# Designing a minibinder against the protease Prp

A single valine on the target lies where the starting binder's first three helices converge. It belongs to Prp, a ribosomal processing cysteine protease from a Bacillota bacterium, and the site around it is mostly helical. The binder has 90 residues in four helices. Nothing here is measured at the bench: every structure is modelled, and every outcome is a computed judgement of the interface.

Target sequence: MTMIRIELYRTLHGEIKGFLVKGHAGMAEKGRDIVCAAVSVLTQTVVLGLTQYLGLQPEVKRKKGYLSCLLTQQEHREEVRAIFETMALGLKDIVGQYPDFVQMEEHRR

Starting binder: DKSLFSGMSDKEKKELIEMAKKLIEAIKNGSDDVADLLKEQFKKIKGAAALAFIAFAMAAALNAVSSDNPEKRNEALDKLQKNFEEEVFS

Structure prediction before any mutation:
């Protein structure tokens, strides 16, 4: 796989409840390696913020080239919103700069 | 900056700095083991240290894509790391 694909899941009210990232970072080509690292940092730190800072238990699946996170808990909603929206802003910026290497789709429901 | 880290021991501060250095090097190299690095490191930190590292990591990701010039982005990442180290040790 030579592209990172990101799915952002929002509720009908616009709140981010989860995301999926897939694609392989082990690229030989310059530029794609650094972009994969940046995406990985943004997404992984959200999972760690939810678990290690807020003490929440999102549903997380991790494997090579794949990370998914779904949060159904309603506690700490303002902190959760801040963490998720900061990630989304960073991901959108990366997609805007590297559209040939990263694509993001938003889904409601 | 000194209130965020005031509850940390010298050992904890050194471990946090070591984690920050490892993250920066992994980003510079475009390493695909960044996920494993973060997972292992966050087992070792909690509370205010975890929040500080999350903020640092997000800033690092954004600086990693701040320029198409590898030298300029590496310089930005090095400056971020140095500033973080100074905040931790202050």
């Amino acid at each position: 796989m030579t592209m990172i694909r990101i799915e952002l899941y929002r509720t009908l009210h616009g709140e981010i409840k989860g995301f999926l990232v897939k694609g392989h970072a082990g690229m030989a080509e310059k530029g794609r390696d650094i972009v994969c690292a940046a995406v990985s940092v943004l997404t992984q730190t959200v999972v760690l913020g939810l678990t290690q800072y807020l003490g929440l238990q999102p549903e997380v699946k991790r494997k090579k080239g794949y990370l998914s996170c779904l949060l159904t808990q309603q506690e700490h909603r303002e902190e959760v919103r801040a963490i998720f929206e900061t990630m989304a802003l960073g991901l959108k910026d990366i997609v805007g700069q590297y559209p040939d290497f990263v694509q993001m789709e938003e889904h409601r429901r | 900056d000194k209130s965020l880290f005031s509850g940390m021991s010298d050992k904890e501060k050194k471990e946090l700095i070591e984690m920050a250095k490892k993250l920066i090097e992994a980003i510079k190299n475009g390493s695909d083991d960044v996920a494993d690095l973060l997972k292992e490191q966050f087992k070792k930190i909690k509370g205010a240290a975890a929040l500080a590292f999350i903020a640092f990591a997000m800033a690092a990701a954004l600086n990693a894509v701040s320029s198409d010039n590898p030298e300029k982005r590496n310089e930005a990442l090095d400056k971020l790391q140095k500033n973080f180290e100074e905040e931790v040790f202050s």

Every replacement is in the binder. Each variant is built on the working design, the best so far, and compared with it.

## 1. N29H+V34T

N29H+V34T is predicted to weaken binding. Binder V34, on helix 2, rests against that central valine, target V41, whereas threonine only grazes target A37 and V41. Position 29, on helix 1, has no steady contact as either residue. A hydroxyl in a nonpolar patch is the likelier cause, though the two replacements are not separated.

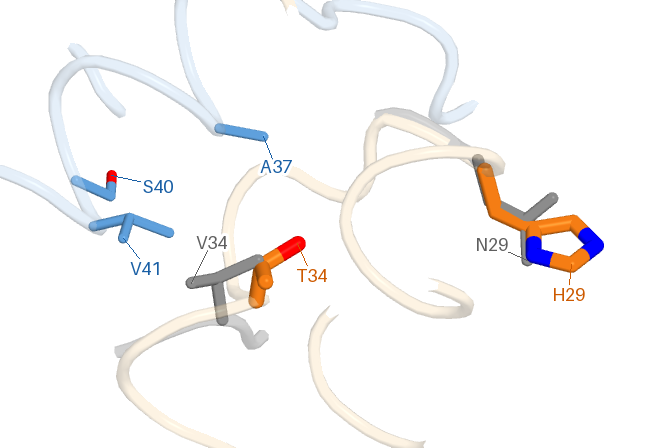
V34T and N29H near target A37, S40 and V41, with old side chains gray, new ones orange and target residues blue. Only one of the repeated predictions is pictured each time, with dashes for its possible hydrogen bonds; the description keeps to bonds found in a majority of the models.

## 2. A50E

If we introduce A50E, we see much looser predicted binding. Binder A50, on helix 3, has no steady target contact, and with glutamate the complex has no reliable placement. The contacts do not explain this, though the position may lack room for a long, charged side chain.

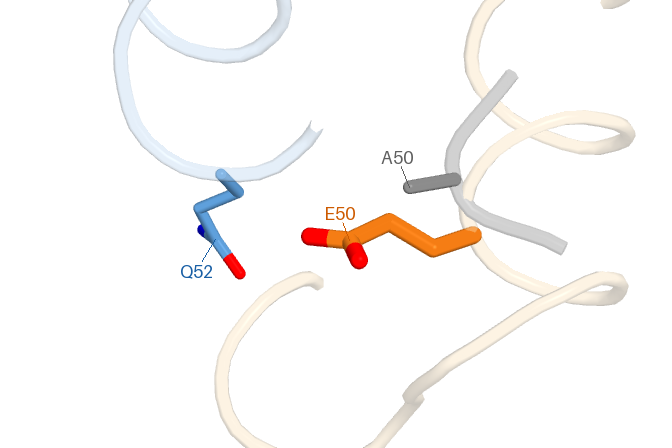
A50E beside target Q52.

## 3. V34I

Benchmarked against the working design, V34I ranks higher for predicted binding. Isoleucine keeps the contact with target V41 and also reaches A37, suggesting that the extra carbon covers more of this nonpolar patch. The improvement comes even though binder V65 loses its backbone hydrogen bond to target Q97. V34I is carried forward.

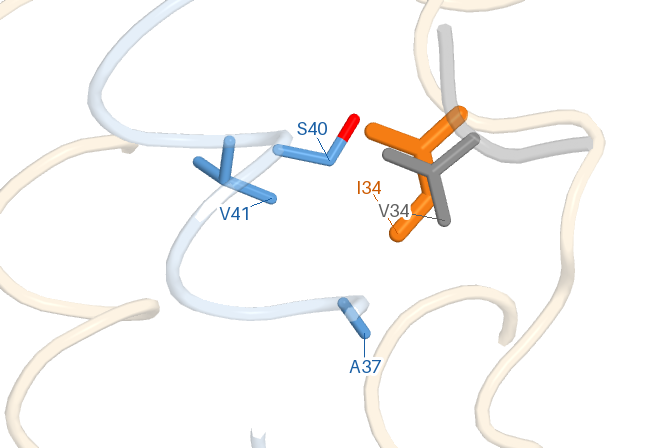
V34I among target A37, S40 and V41.

## 4. I34S+A35L+A57D

Against the working design, I34S+A35L+A57D is predicted to make a far poorer binder, and no dependable pose emerges. Serine gives up the side chain that covers target A37 and V41, leucine adds bulk where binder A35 meets target Q44, and aspartate puts a charge where binder A57 skims target V41 and T45. Any of these could be responsible.

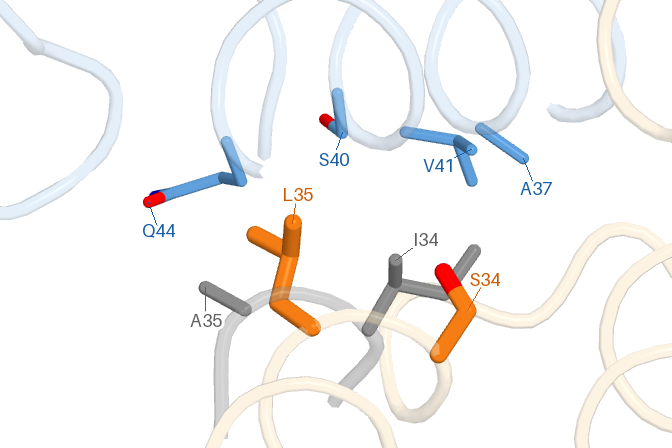
A35L and I34S near target A37, S40, V41 and Q44.

## 5. L23M

L23M sharply weakens predicted binding. Binder L23, on helix 1, only brushes target V41, and methionine makes fuller contact. Elsewhere, binder L38 gains target Q44 and binder I54 gains target L48, while binder F42 loses target Q52 and binder V65 loses target V35. The packing may be shifting unfavorably, but these exchanges hardly account for so large a drop.

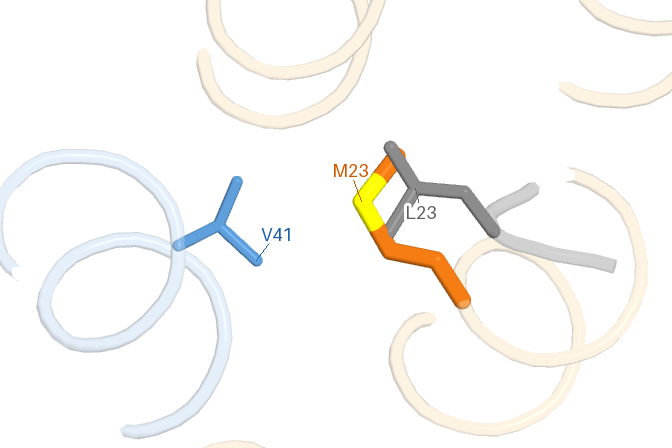
L23M next to target V41.

## 6. G30A+S67T

With G30A+S67T in place, we see tighter predicted binding. Binder G30, in the loop after helix 1, skims target D33 and A37, while alanine settles against D33. Loop position 67 touches target Y98 only lightly as serine or threonine, and binder V65 regains its backbone hydrogen bond to target Q97. Alanine may add surface and stiffen its loop, but neither replacement is tested alone. Both are carried forward.

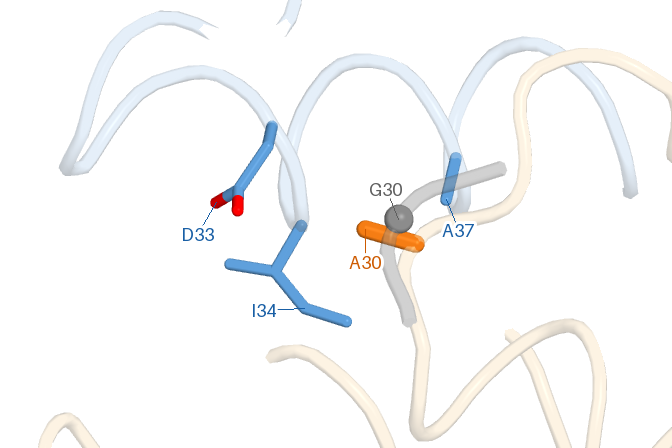
G30A near target D33, I34 and A37.

## 7. L38R+I54F

Compared with the working design, L38R+I54F ranks far lower for predicted binding, and the model cannot place the binder with confidence. Binder L38, on helix 2, lies loosely over target V41, Q44, T45 and L48. Binder I54, on helix 3, fits against target T45, G49 and Y53. Arginine may bury a charge at the first position, and phenylalanine may overfill the second.

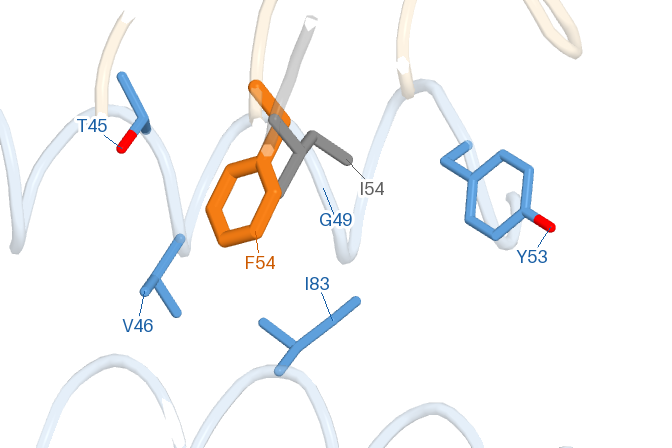
I54F among target T45, V46, G49, Y53 and I83.

## 8. I34V+V65A+F89K

I34V+V65A+F89K is expected to leave a much poorer binder. Reverting binder position 34 gives up target A37. Binder V65, at the end of helix 3, leans on target I94 and Y98; alanine keeps only the I94 packing, and the backbone hydrogen bond moves from target Q97 to Y98. Binder A50 and I54 also lose target Y53. Position 89 has no steady contact either way. Variant 3 implicates the reversion, but the shares of the other replacements are unknown.

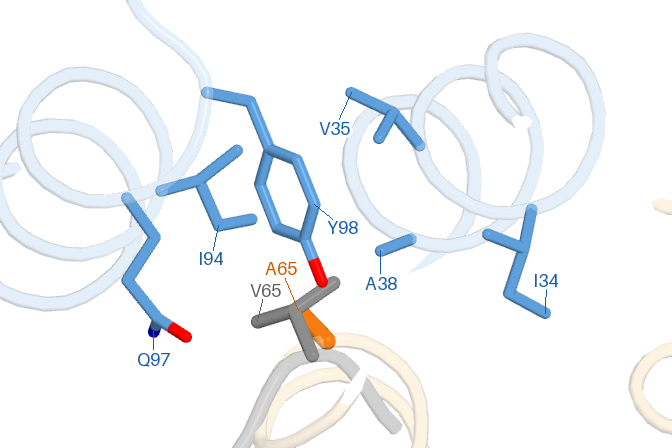
V65A among target I34, V35, A38, I94, Q97 and Y98.

## 9. L51K+L62R+L80H

L51K+L62R+L80H strengthens predicted binding. On helix 3, R62 keeps leucine's contact with target G90 and adds a salt bridge to target D93. Binder K51 lies against target Y53 as leucine does, presumably using its hydrocarbon stem, and position 80 on helix 4 remains without steady contact. Binder I54 also gains target I83, and binder M58 gains target V46. The charge pair is an appealing explanation, though it is not isolated. All three replacements are carried forward.

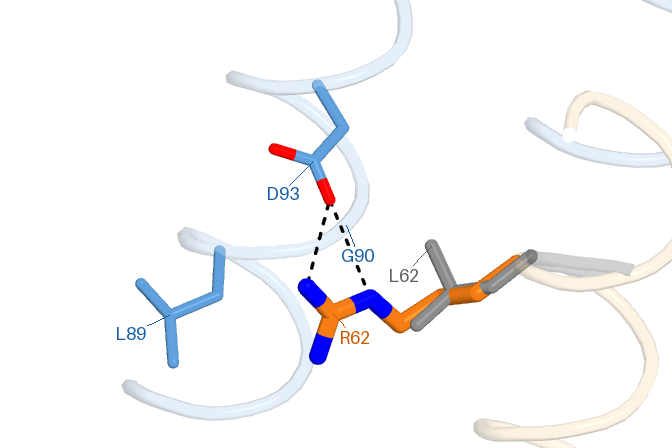
L62R near target L89, G90 and D93.

## 10. A61L

Introducing A61L gives far looser predicted binding. Binder A61, in the middle of helix 3, nestles among target A38, V41 and L42, and with leucine there is no trustworthy pose. The likely reading is that a methyl group already fills this space and a branched chain holds the helices apart.

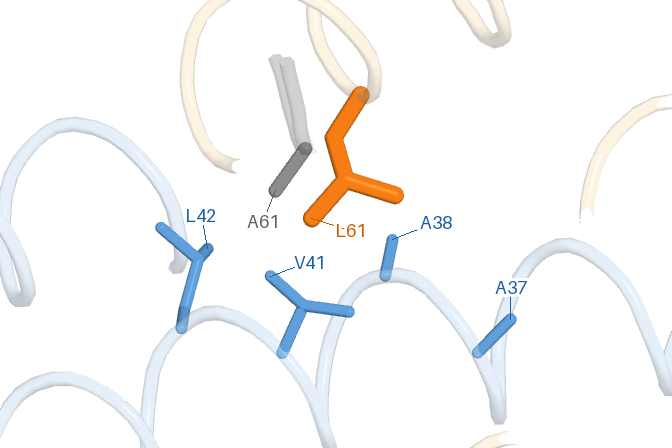
A61L among target A37, A38, V41 and L42.

## 11. F42L

Set beside the working design, F42L ranks much lower for predicted binding. Binder F42, on helix 2, covers target L48 and Q52, and leucine reaches both as well. However, binder I54 loses target I83 and binder M58 loses target M87. The ring's shape may help seat the neighboring helix, although the contacts explain the size of the loss only weakly.

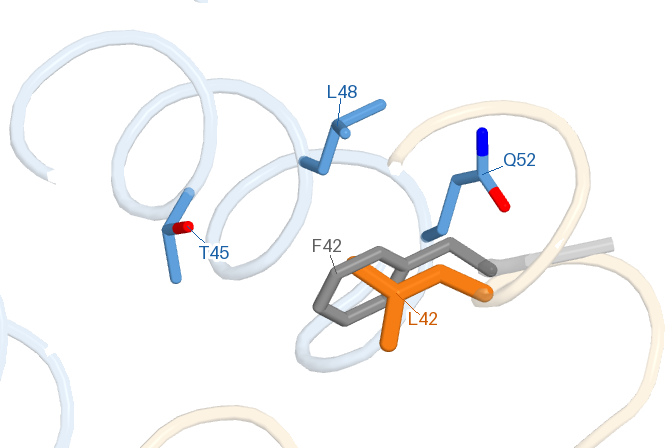
F42L near target T45, L48 and Q52.

## 12. L23Q+F42W+A50S

Relative to the working design, L23Q+F42W+A50S is predicted to be a poorer binder. Tryptophan keeps target L48 and Q52 and adds G49. Binder S50 retains alanine's contact with target Y53, and binder Q23 still just grazes target V41. Helix 3 gains target T45 through A57 but loses contacts with target I83 and V46, along with the hydrogen bond to Q97. The larger ring or either new polar group could be unsettling the fit.

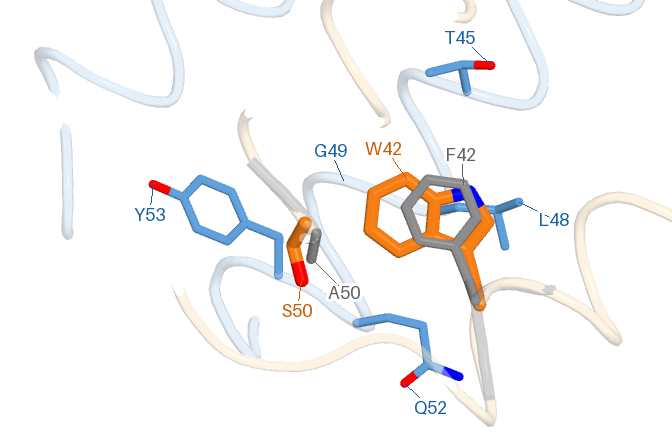
F42W and A50S near target T45, L48, G49, Q52 and Y53.

## 13. G7S

G7S leaves predicted binding essentially unchanged. Neither residue at this early loop position makes steady contact with the target, which probably explains the tolerance. Binder K39 picks up target L48 without evident benefit, and the working design stays as it is.

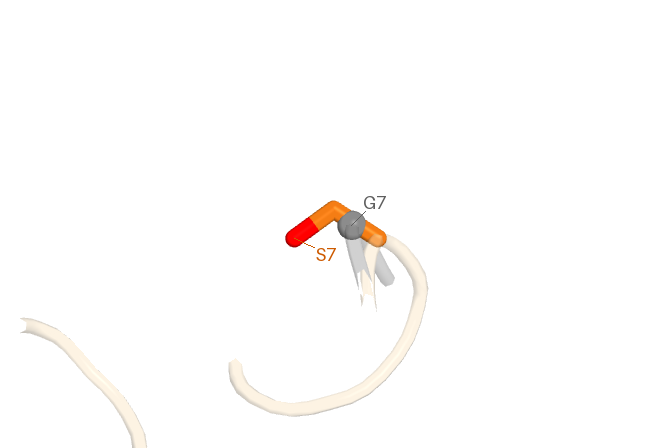
G7S, with no target residue close enough to be drawn.

## 14. A64R

If we introduce A64R, predicted binding becomes much looser. Binder A64, on helix 3, sits against target I34, and so does arginine. The contacts alone offer no explanation, but a long, charged side chain may be hard to accommodate against this nonpolar residue.

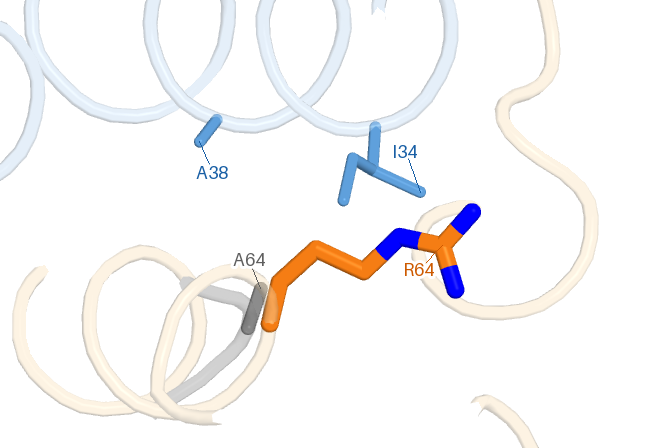
A64R beside target I34 and A38.

## 15. D32H+T67N

Benchmarked against the working design, D32H+T67N ranks about equally for predicted binding and is not kept. Binder loop position 32 has no steady contact before or after. Asparagine gives up the faint contacts of binder T67 with target Q97 and Y98, suggesting that they contribute little.

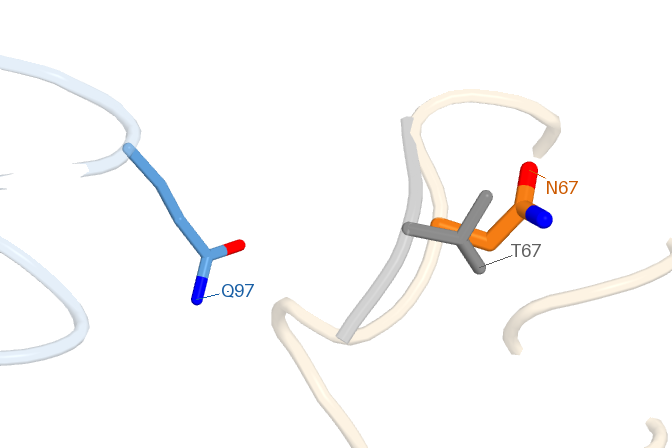
T67N near target Q97.

## 16. F42I+R62M+A64G

Against the working design, F42I+R62M+A64G is predicted to make a poorer binder. Binder I42 keeps target L48 and Q52 and adds a backbone hydrogen bond to Q52. Binder M62 spreads over target L42, G90, D93 and I94 but cannot form the salt bridge, while binder G64 scarcely reaches target I34. Binder I54, M58 and V65 lose target I83, V46 and I94, respectively. The missing ring, charge and methyl group are all plausible causes.

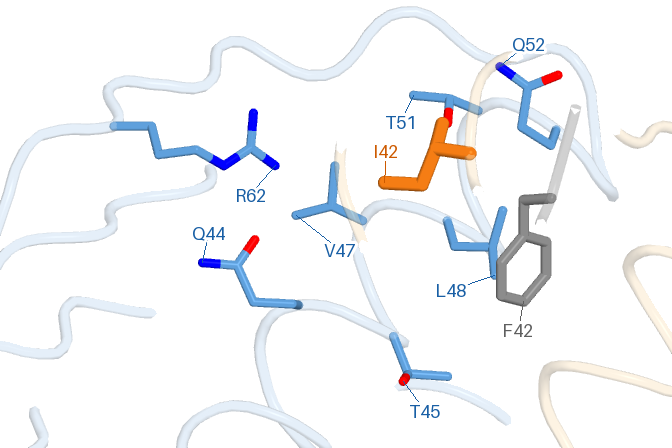
F42I near target Q44, T45, L48, Q52 and R62.

## 17. A30R+A50L+A64V

A30R+A50L+A64V is predicted to weaken binding greatly. Each new side chain touches more: binder R30 adds target I34 and a salt bridge to D33, binder L50 adds target Q52, and binder V64 adds target A38. Yet binder I54 and M58 lose target I83 and M87, and binder D68 loses its hydrogen bond to target Y98. Added bulk may be propping the interface open, which would agree with the results for A50E and A64R.

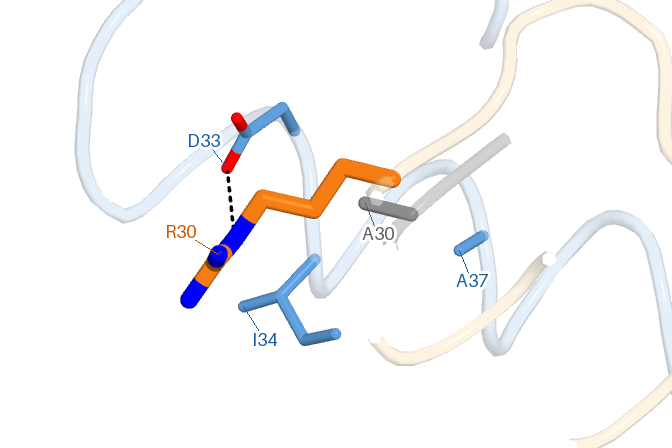
A30R near target D33, I34 and A37.

## 18. L4I+I17V+A35G

With L4I+I17V+A35G, we see predicted binding hold roughly steady, and the variant is not kept. Binder positions 4 and 17 make no steady contact, and glycine reduces the packing of binder A35 on target Q44 to a light touch. Binder I54 loses target I83 here too, so that loss alone is unlikely to explain the earlier drops.

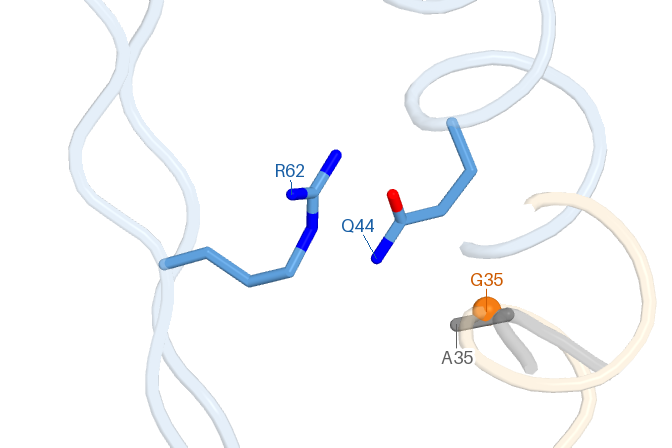
A35G near target Q44 and R62.

## The final design

The best design overall is variant 9, which carries G30A+V34I+L51K+L62R+S67T+L80H. Its predicted binding is far better than that of the start, and its interface is modelled with confidence.

Final binder: DKSLFSGMSDKEKKELIEMAKKLIEAIKNASDDIADLLKEQFKKIKGAAAKAFIAFAMAAARNAVSTDNPEKRNEALDKHQKNFEEEVFS

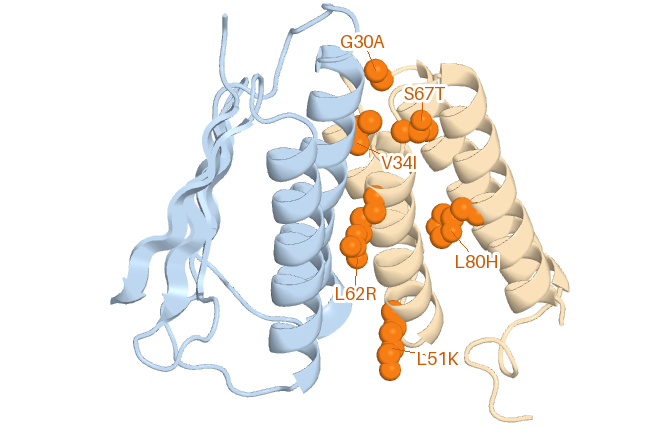
The final complex, with the target pale blue, the binder pale orange and side chains that differ from the start as orange spheres.

## What this target wants

The predictions favor a close, mostly nonpolar fit along binder helices 2 and 3. Isoleucine at binder position 34 covers target A37 and V41, the only gain traced to a single replacement. Phenylalanine at 42 is preferred over target L48 and Q52. On helix 3, binder I54 lies on target T45, G49 and Y53, and binder V65 on target I94 and Y98. Binder M58 spans target L42, V46, T86 and M87, though it is never varied.

Between these larger side chains, the predictions favor alanine at binder positions 50, 61 and 64, and leucine is best retained at 23. Alanine at 30 and arginine at 62, paired with target D93, both belong to the best design, but their support comes only from combined replacements. Binder positions 4, 7, 17, 32 and 67 appear tolerant of the changes tried.

The predictions argue against bulk at those helix 3 alanines, polar residues at binder position 34, and probably charges in the nonpolar center. Extra contacts are a poor guide by themselves, since several side chains that touch more of the target appear in designs predicted to bind less well.